# Mutating a nanobody against a PRC-barrel protein

The target is a PRC-barrel domain-containing protein.

Target sequence: MRFCDLTEKEVINVCDCKCLGNVHDLDIDECDGTIRALIVPGPGKWFGCFCREFELFIPWCKIVRIGPDIILVDIDEKEAKHKV

Starting nanobody: QVQLQESGGGLVQPGGSLRLSCAASGYTSSRAIANWVRQAPGEGREWVSGIIVSDDFTYYADSVKGRFTIARDNVKNTLYLLMDSLKSDDTAVYYCARIEFGRRGSDSKAYWGQGTQVTVSS

Backbone model:
């Protein structure tokens, strides 16, 4: 699986079935090359804003399923928010 | 544009079984997750189980895992919840919910049924 294949899938949260968007980045452990998390941009491009206030940090262990069309995750959205 | 109708609820004794059905009518998308959600009296909604329509992957809340089975019939466009080993804690209104999602984070749409009552009482 290539990274671009991953970015084309919709990220869906289990508990509220909310579409969180698409993966735009990865957090990689540089010691062993493992993927620690998927990074999904927060909502909110504030109508012409050039800076993003937060992104969603989705640990790899919170991925329930990587399917053909979606990435199903089980997160608490408030805990997943990281300031940019 | 999608209408959902639940059926199969009722009164059952602890340890008993029920099968809920949710018939979908109207145009439906294969880019969807079909779900069961329940609401006990005086409580908020609790997600129970889901199935990814495109690949039939099923997943469950810990509170029902091993006791409940979600399934769907693609020909009839019907979602099922097979409930076994029912407990009084399972008493709730059960709702069918269908979330249809677009591409590139475009608008998703949620459809809900009216709910069906399940009562587990000795």
């Amino acid at each position: 699986m290539r990274f671009c294949d991953l970015t084309e899938k919709e990220v869906i949260n289990v508990c509220d079935c909310k579409c969180l968007g698409n993966v735009h980045d990865l957090d990689i452990d540089e010691c062993d090359g493992t993927i620690r998390a998927l990074i999904v941009p927060g909502p909110g491009k504030w109508f012409g804003c050039f800076c993003r206030e937060f992104e969603l940090f989705i640990p790899w262990c919170k991925i329930v399923r990587i399917g053909p069309d979606i990435i199903l995750v089980d997160i608490d959205e408030k805990e997943a928010k990281h300031k940019v | 544009q999608v209408q959902l109708q639940e059926s199969g609820g009722g009164l059952v004794q602890p340890g008993g079984s029920l099968r809920l059905s949710c018939a979908a009518s109207g145009y439906t998308s294969s880019r969807a997750i079909a779900n069961w959600v329940r609401q006990a009296p005086g409580e908020g909604r609790e997600w129970v189980s889901g199935i990814i329509v495109s690949d039939d992957f099923t997943y469950y809340a810990d509170s029902v895992k091993g006791r409940f089975t979600i399934a769907r019939d693609n020909v009839k466009n019907t979602l099922y919840l097979l409930m076994d080993s029912l407990k009084s804690d399972d008493t709730a209104v059960y709702y069918c919910a269908r979330i249809e999602f677009g591409r590139r984070g475009s608008d998703s749409k949620a459809y809900w049924g009216q709910g069906t009552q399940v009562t587990v009482s000795s």

All structures and binding outcomes here are computed predictions, not measurements.

## Round 1: R104G

In the binder's CDR3, Arg104 makes a backbone hydrogen bond to target Glu10, so what does R104G do?

The mutant roughly matches the parent sequence, the best design so far, in silico and is not kept. Gly104 retains the bond, which suggests the arginine side chain adds little.

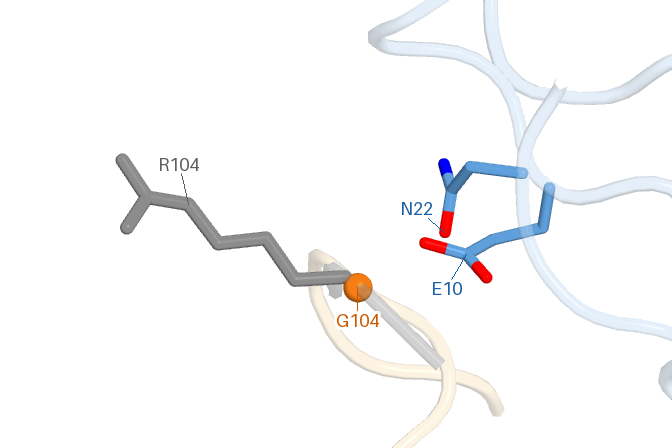
R104G near target Glu10 and Asn22, with the old side chain gray, the new one orange and target residues blue. The close-ups each come from a single predicted structure, whose polar contacts are dashed; the text goes by what most predictions agree on, which may be fewer bonds.

## Round 2: D55V

What happens when D55V replaces a CDR2 aspartate that forms a salt bridge with target Arg65 and rests against Pro68?

It underperforms badly in silico and is dropped. The binder can no longer be placed reliably, probably because valine cannot pair with the arginine's charge.

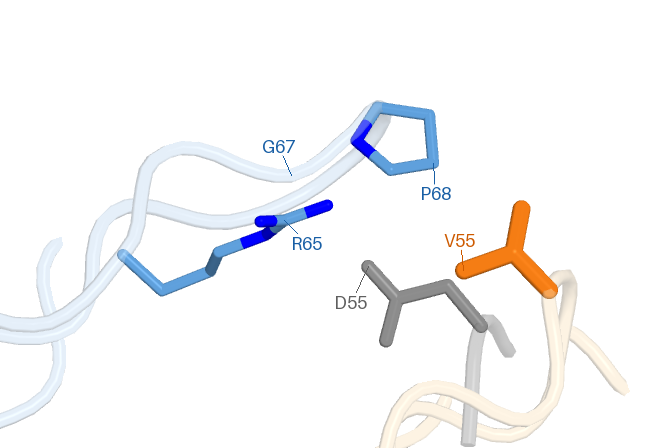
D55V beside target Arg65, Gly67 and Pro68.

## Round 3: F101K

CDR3's Phe101 lies against target Glu10, Ile12 and Ile70; how does F101K fare?

It underperforms the parent sequence by a wide margin and is discarded. No dependable binding mode emerges, and a charged side chain likely suits the two isoleucines poorly.

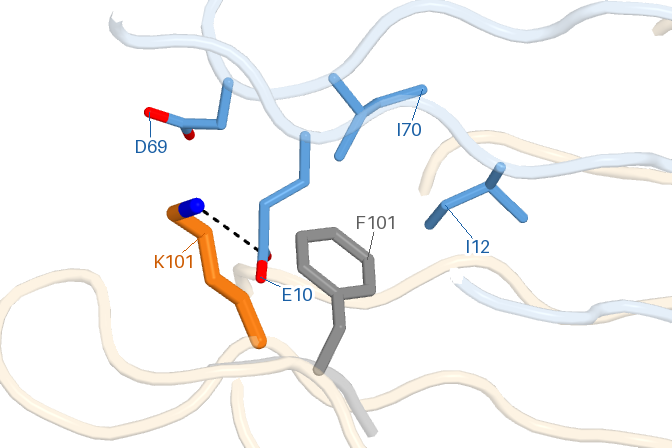
F101K with target Glu10, Ile12, Asp69 and Ile70.

## Round 4: S108I

Ser108 in CDR3 has no consistent contact with the target, so what comes of S108I?

The prediction is essentially unchanged, and serine stays. Ile108 reaches target Cys19, but that contact alone seems worth little.

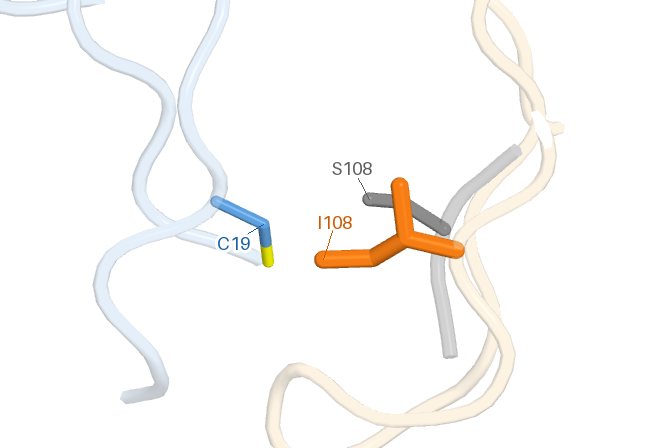
S108I with target Cys19.

## Round 5: F101D

What if F101D puts an acid where the binder's Phe101 meets target Glu10, Ile12 and Ile70?

This mutant underperforms severely in silico and is set aside. Its placement is uncertain, as with lysine, suggesting that this largely nonpolar patch disfavors either charge.

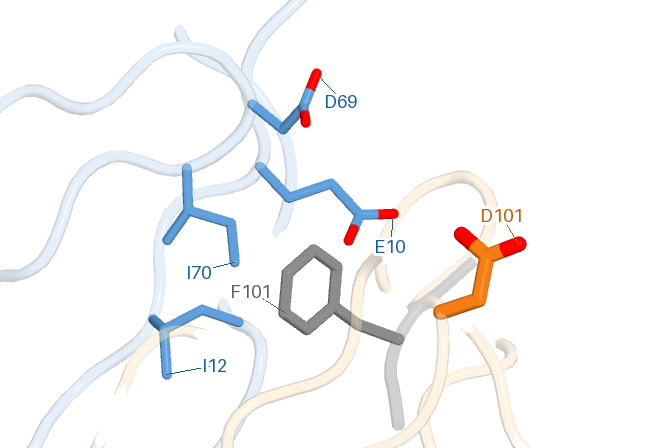
F101D with target Glu10, Ile12, Asp69 and Ile70.

## Round 6: I52L

CDR2's Ile52 touches target Ile70; what does I52L, a swap between isomers, change?

Leucine underperforms in silico, so isoleucine remains. Leu52 still meets Ile70, but binder Ser54 loses its hydrogen bond to target Asp69, and binder Phe101 leaves target Glu10. The different branching may nudge neighboring residues out of position.

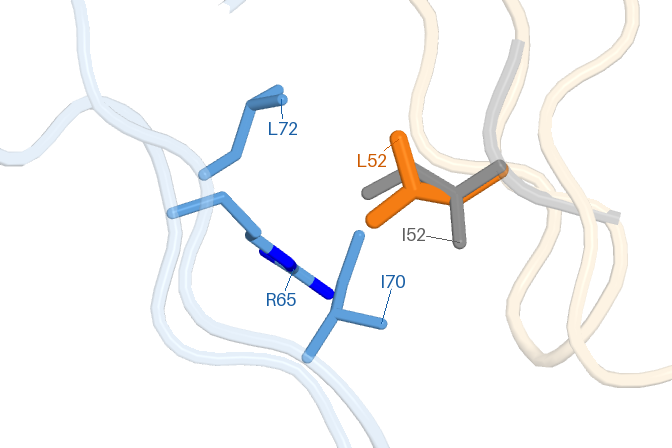
I52L among target Arg65, Ile70 and Leu72.

## Round 7: I33M

How does I33M play out in CDR1, where Ile33 sits against target Ile12 and Ile70?

It underperforms the parent sequence and is not carried forward. Met33 trades both isoleucines for target Leu72, which binder Tyr59 stops touching. Some contacts appear elsewhere, but apparently they do not make up for the original fit.

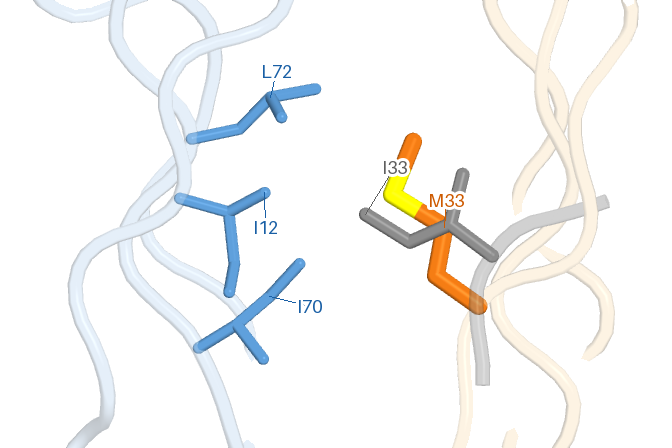
I33M with target Ile12, Ile70 and Leu72.

## Round 8: S106R

What does S106R do at a CDR3 serine with no lasting target contact?

The mutant outperforms in silico and becomes the parent sequence. Arg106 finds no steady partner either, although binder Phe101 now touches target Asp69. That contact also appears with the neutral R104G, so the contacts do not explain the gain.

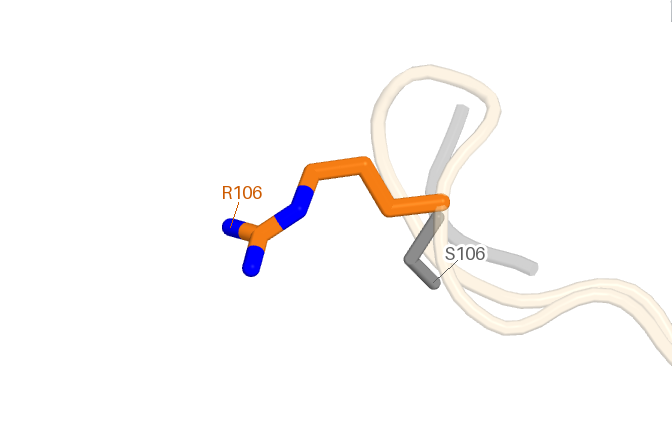
S106R, with no target residue near enough to draw.

## Round 9: N35W

Asn35 in CDR1 contacts target Cys17; what follows from the much bulkier N35W?

Tryptophan outperforms asparagine in silico and joins Arg106 in the parent sequence. It covers target Asp16 as well as Cys17, while binder Ile33 gains target Cys17 and binder Ile52 gains target Leu72. The broad ring plausibly fills space beside this target loop.

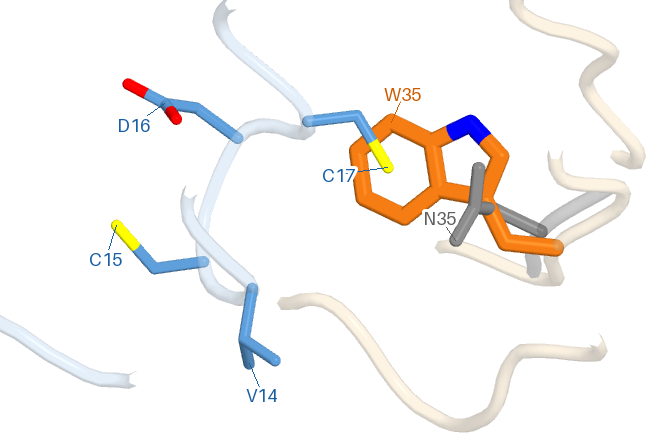
N35W beside target Val14, Cys15, Asp16 and Cys17.

## Round 10: F57E

CDR2's Phe57 rests on target Val64 and Arg65, so how does the negative charge of F57E fare?

It underperforms heavily in silico and is rejected. The binder shifts, and Glu57 holds no stable contact, even with Arg65. The ring's flat, nonpolar face seems more useful here than an opposite charge.

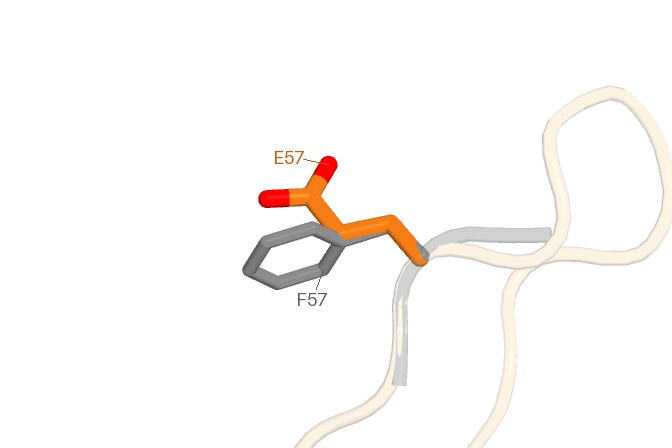
F57E, with the parent binder overlaid on the mutant's pose.

## Round 11: W35F

With the binder's Trp35 spanning target Asp16 and Cys17, what is the effect of W35F?

The smaller ring underperforms in silico, and tryptophan stays. Phe35 touches only Cys17, and the contacts that binder Ile33 and Ile52 gained in round 9 disappear. Tryptophan's size probably matters beyond its being aromatic.

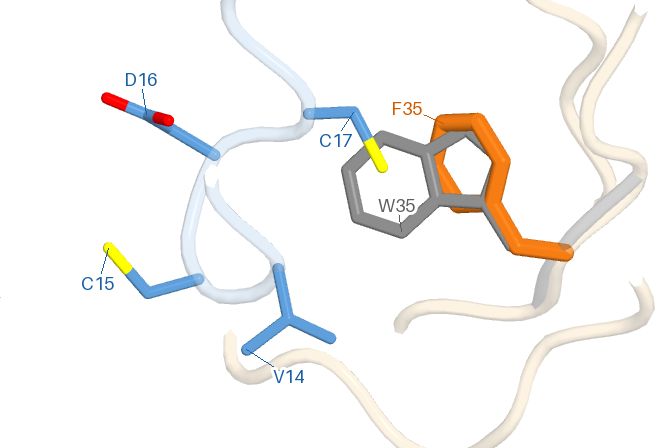
W35F beside target Val14, Cys15, Asp16 and Cys17.

## Round 12: I52L

Now that binder Ile52 contacts target Arg65, Ile70 and Leu72, how does I52L compare?

Again it underperforms the parent sequence and is dropped. Leu52 keeps Arg65 and Ile70 but misses Leu72. Binder Ser54 once more loses its bond to target Asp69, supporting the idea that isoleucine's shape positions CDR2.

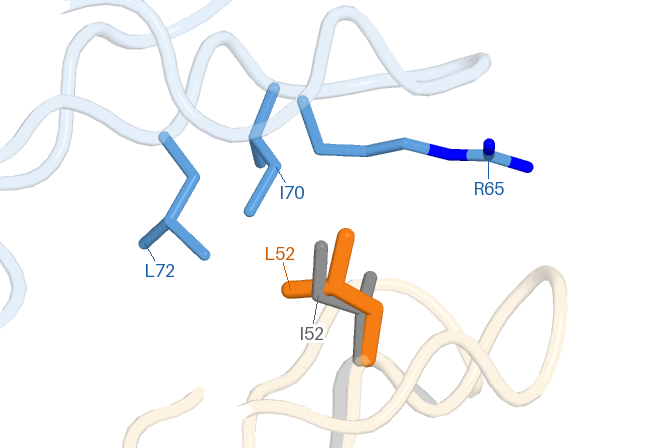
I52L with target Arg65, Ile70 and Leu72.

## Round 13: F57Q

What happens when F57Q puts a neutral amide where binder Phe57 meets target Val64 and Arg65?

In silico it underperforms by a large margin, so phenylalanine remains. The binder moves, and Gln57 only grazes Arg65. Since glutamate and glutamine both fare poorly, losing the ring is a likelier cause than charge.

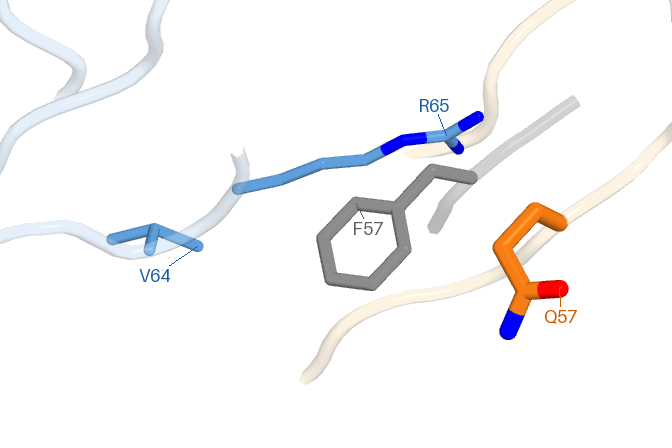
F57Q with target Val64 and Arg65.

## Round 14: I52Y

How does I52Y fare, placing an aromatic ring where binder Ile52 meets target Arg65, Ile70 and Leu72?

It greatly underperforms the parent sequence and is discarded. Tyr52 keeps Arg65 and Ile70, but the binder is displaced: its Ser54 loses target Asp69 and its Trp35 loses target Asp16. Tyrosine is probably too large for this space.

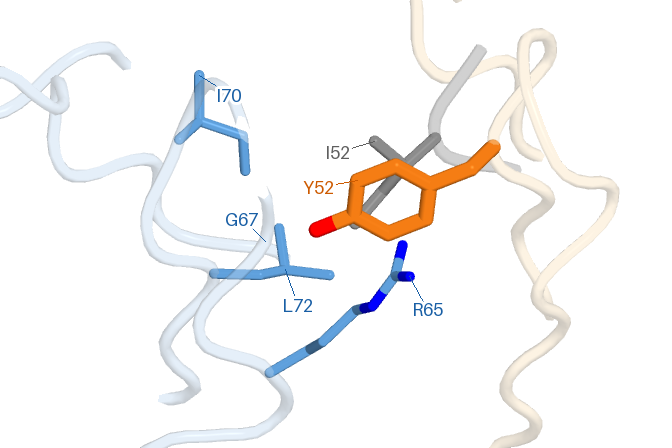
I52Y among target Arg65, Gly67, Ile70 and Leu72.

## Round 15: G105Y

CDR3's Gly105 forms a backbone hydrogen bond with target Glu10; what does adding a side chain through G105Y do?

The mutation underperforms in silico and is not kept. Tyr105 merely brushes target Glu10 and Asn22, and the backbone bonds from binder positions 104 and 105 to Glu10 vanish. Glycine likely lets the loop approach closely.

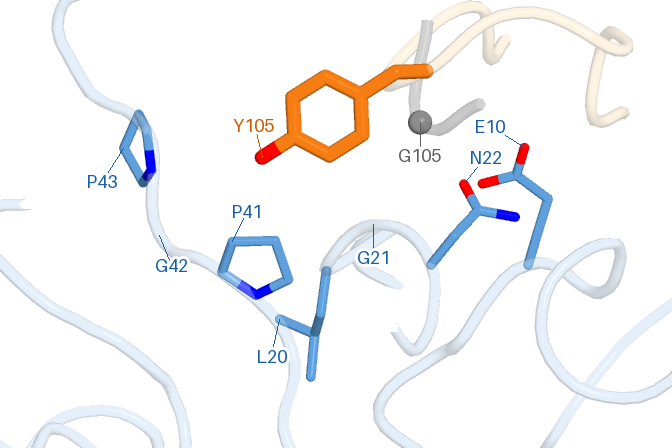
G105Y near target residues including Glu10, Leu20, Asn22 and Pro41.

## Round 16: F101Y

Binder Phe101 lies on target Ile12 and Ile70, so what does the extra hydroxyl of F101Y change?

This mutant outperforms the parent sequence in silico and replaces it. Tyr101 keeps both isoleucines, adds target Cys19 and hydrogen-bonds to the backbone of target Cys17, though binder Ile33 loses target Ile70. The benefit plausibly comes from adding a polar anchor while preserving the ring.

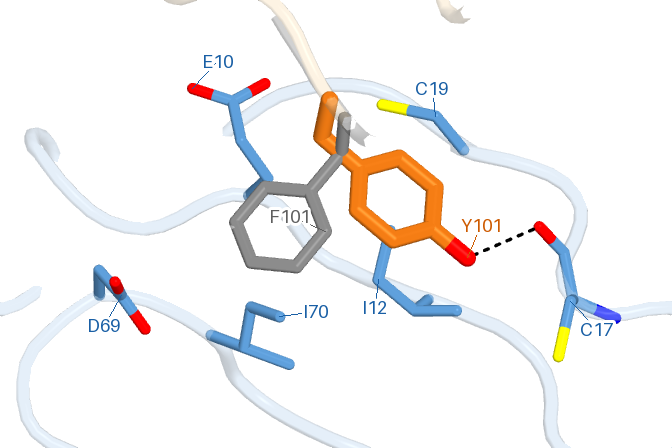
F101Y with target Glu10, Ile12, Cys17, Cys19, Asp69 and Ile70.

## The resulting design and what the target wants

The best design carries N35W+F101Y+S106R. It far outperforms the starting nanobody in silico, and its interface is predicted with confidence.

Final sequence: QVQLQESGGGLVQPGGSLRLSCAASGYTSSRAIAWWVRQAPGEGREWVSGIIVSDDFTYYADSVKGRFTIARDNVKNTLYLLMDSLKSDDTAVYYCARIEYGRRGRDSKAYWGQGTQVTVSS

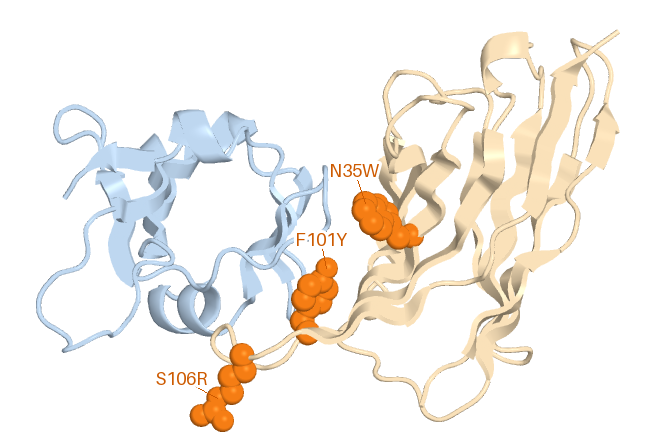
The final complex, with the target pale blue, the binder pale orange and the mutated side chains as orange spheres.

The predictions favor a closely fitted nonpolar surface over the target's strand residues Ile12, Val64, Ile70 and Leu72. On the binder, that means isoleucines at 33 and 52, phenylalanine at 57 and an aromatic ring at 101, preferably tyrosine, which also bonds to the target backbone. Tryptophan at binder position 35 extends the interface over the target loop at Asp16 and Cys17.

Around this core, they favor keeping binder Asp55 paired with target Arg65, binder Ser54 bonded to target Asp69, and glycine at binder position 105 near target Glu10. Arginine is preferred at binder position 106 for reasons that remain unclear, while the mutations tried at 104 and 108 make little difference.

The modelled results argue against charges at binder position 101, polar replacements at 57, valine at 55, a smaller ring at 35, bulk at 52 or 105, and even conservative changes of shape at 33 and 52.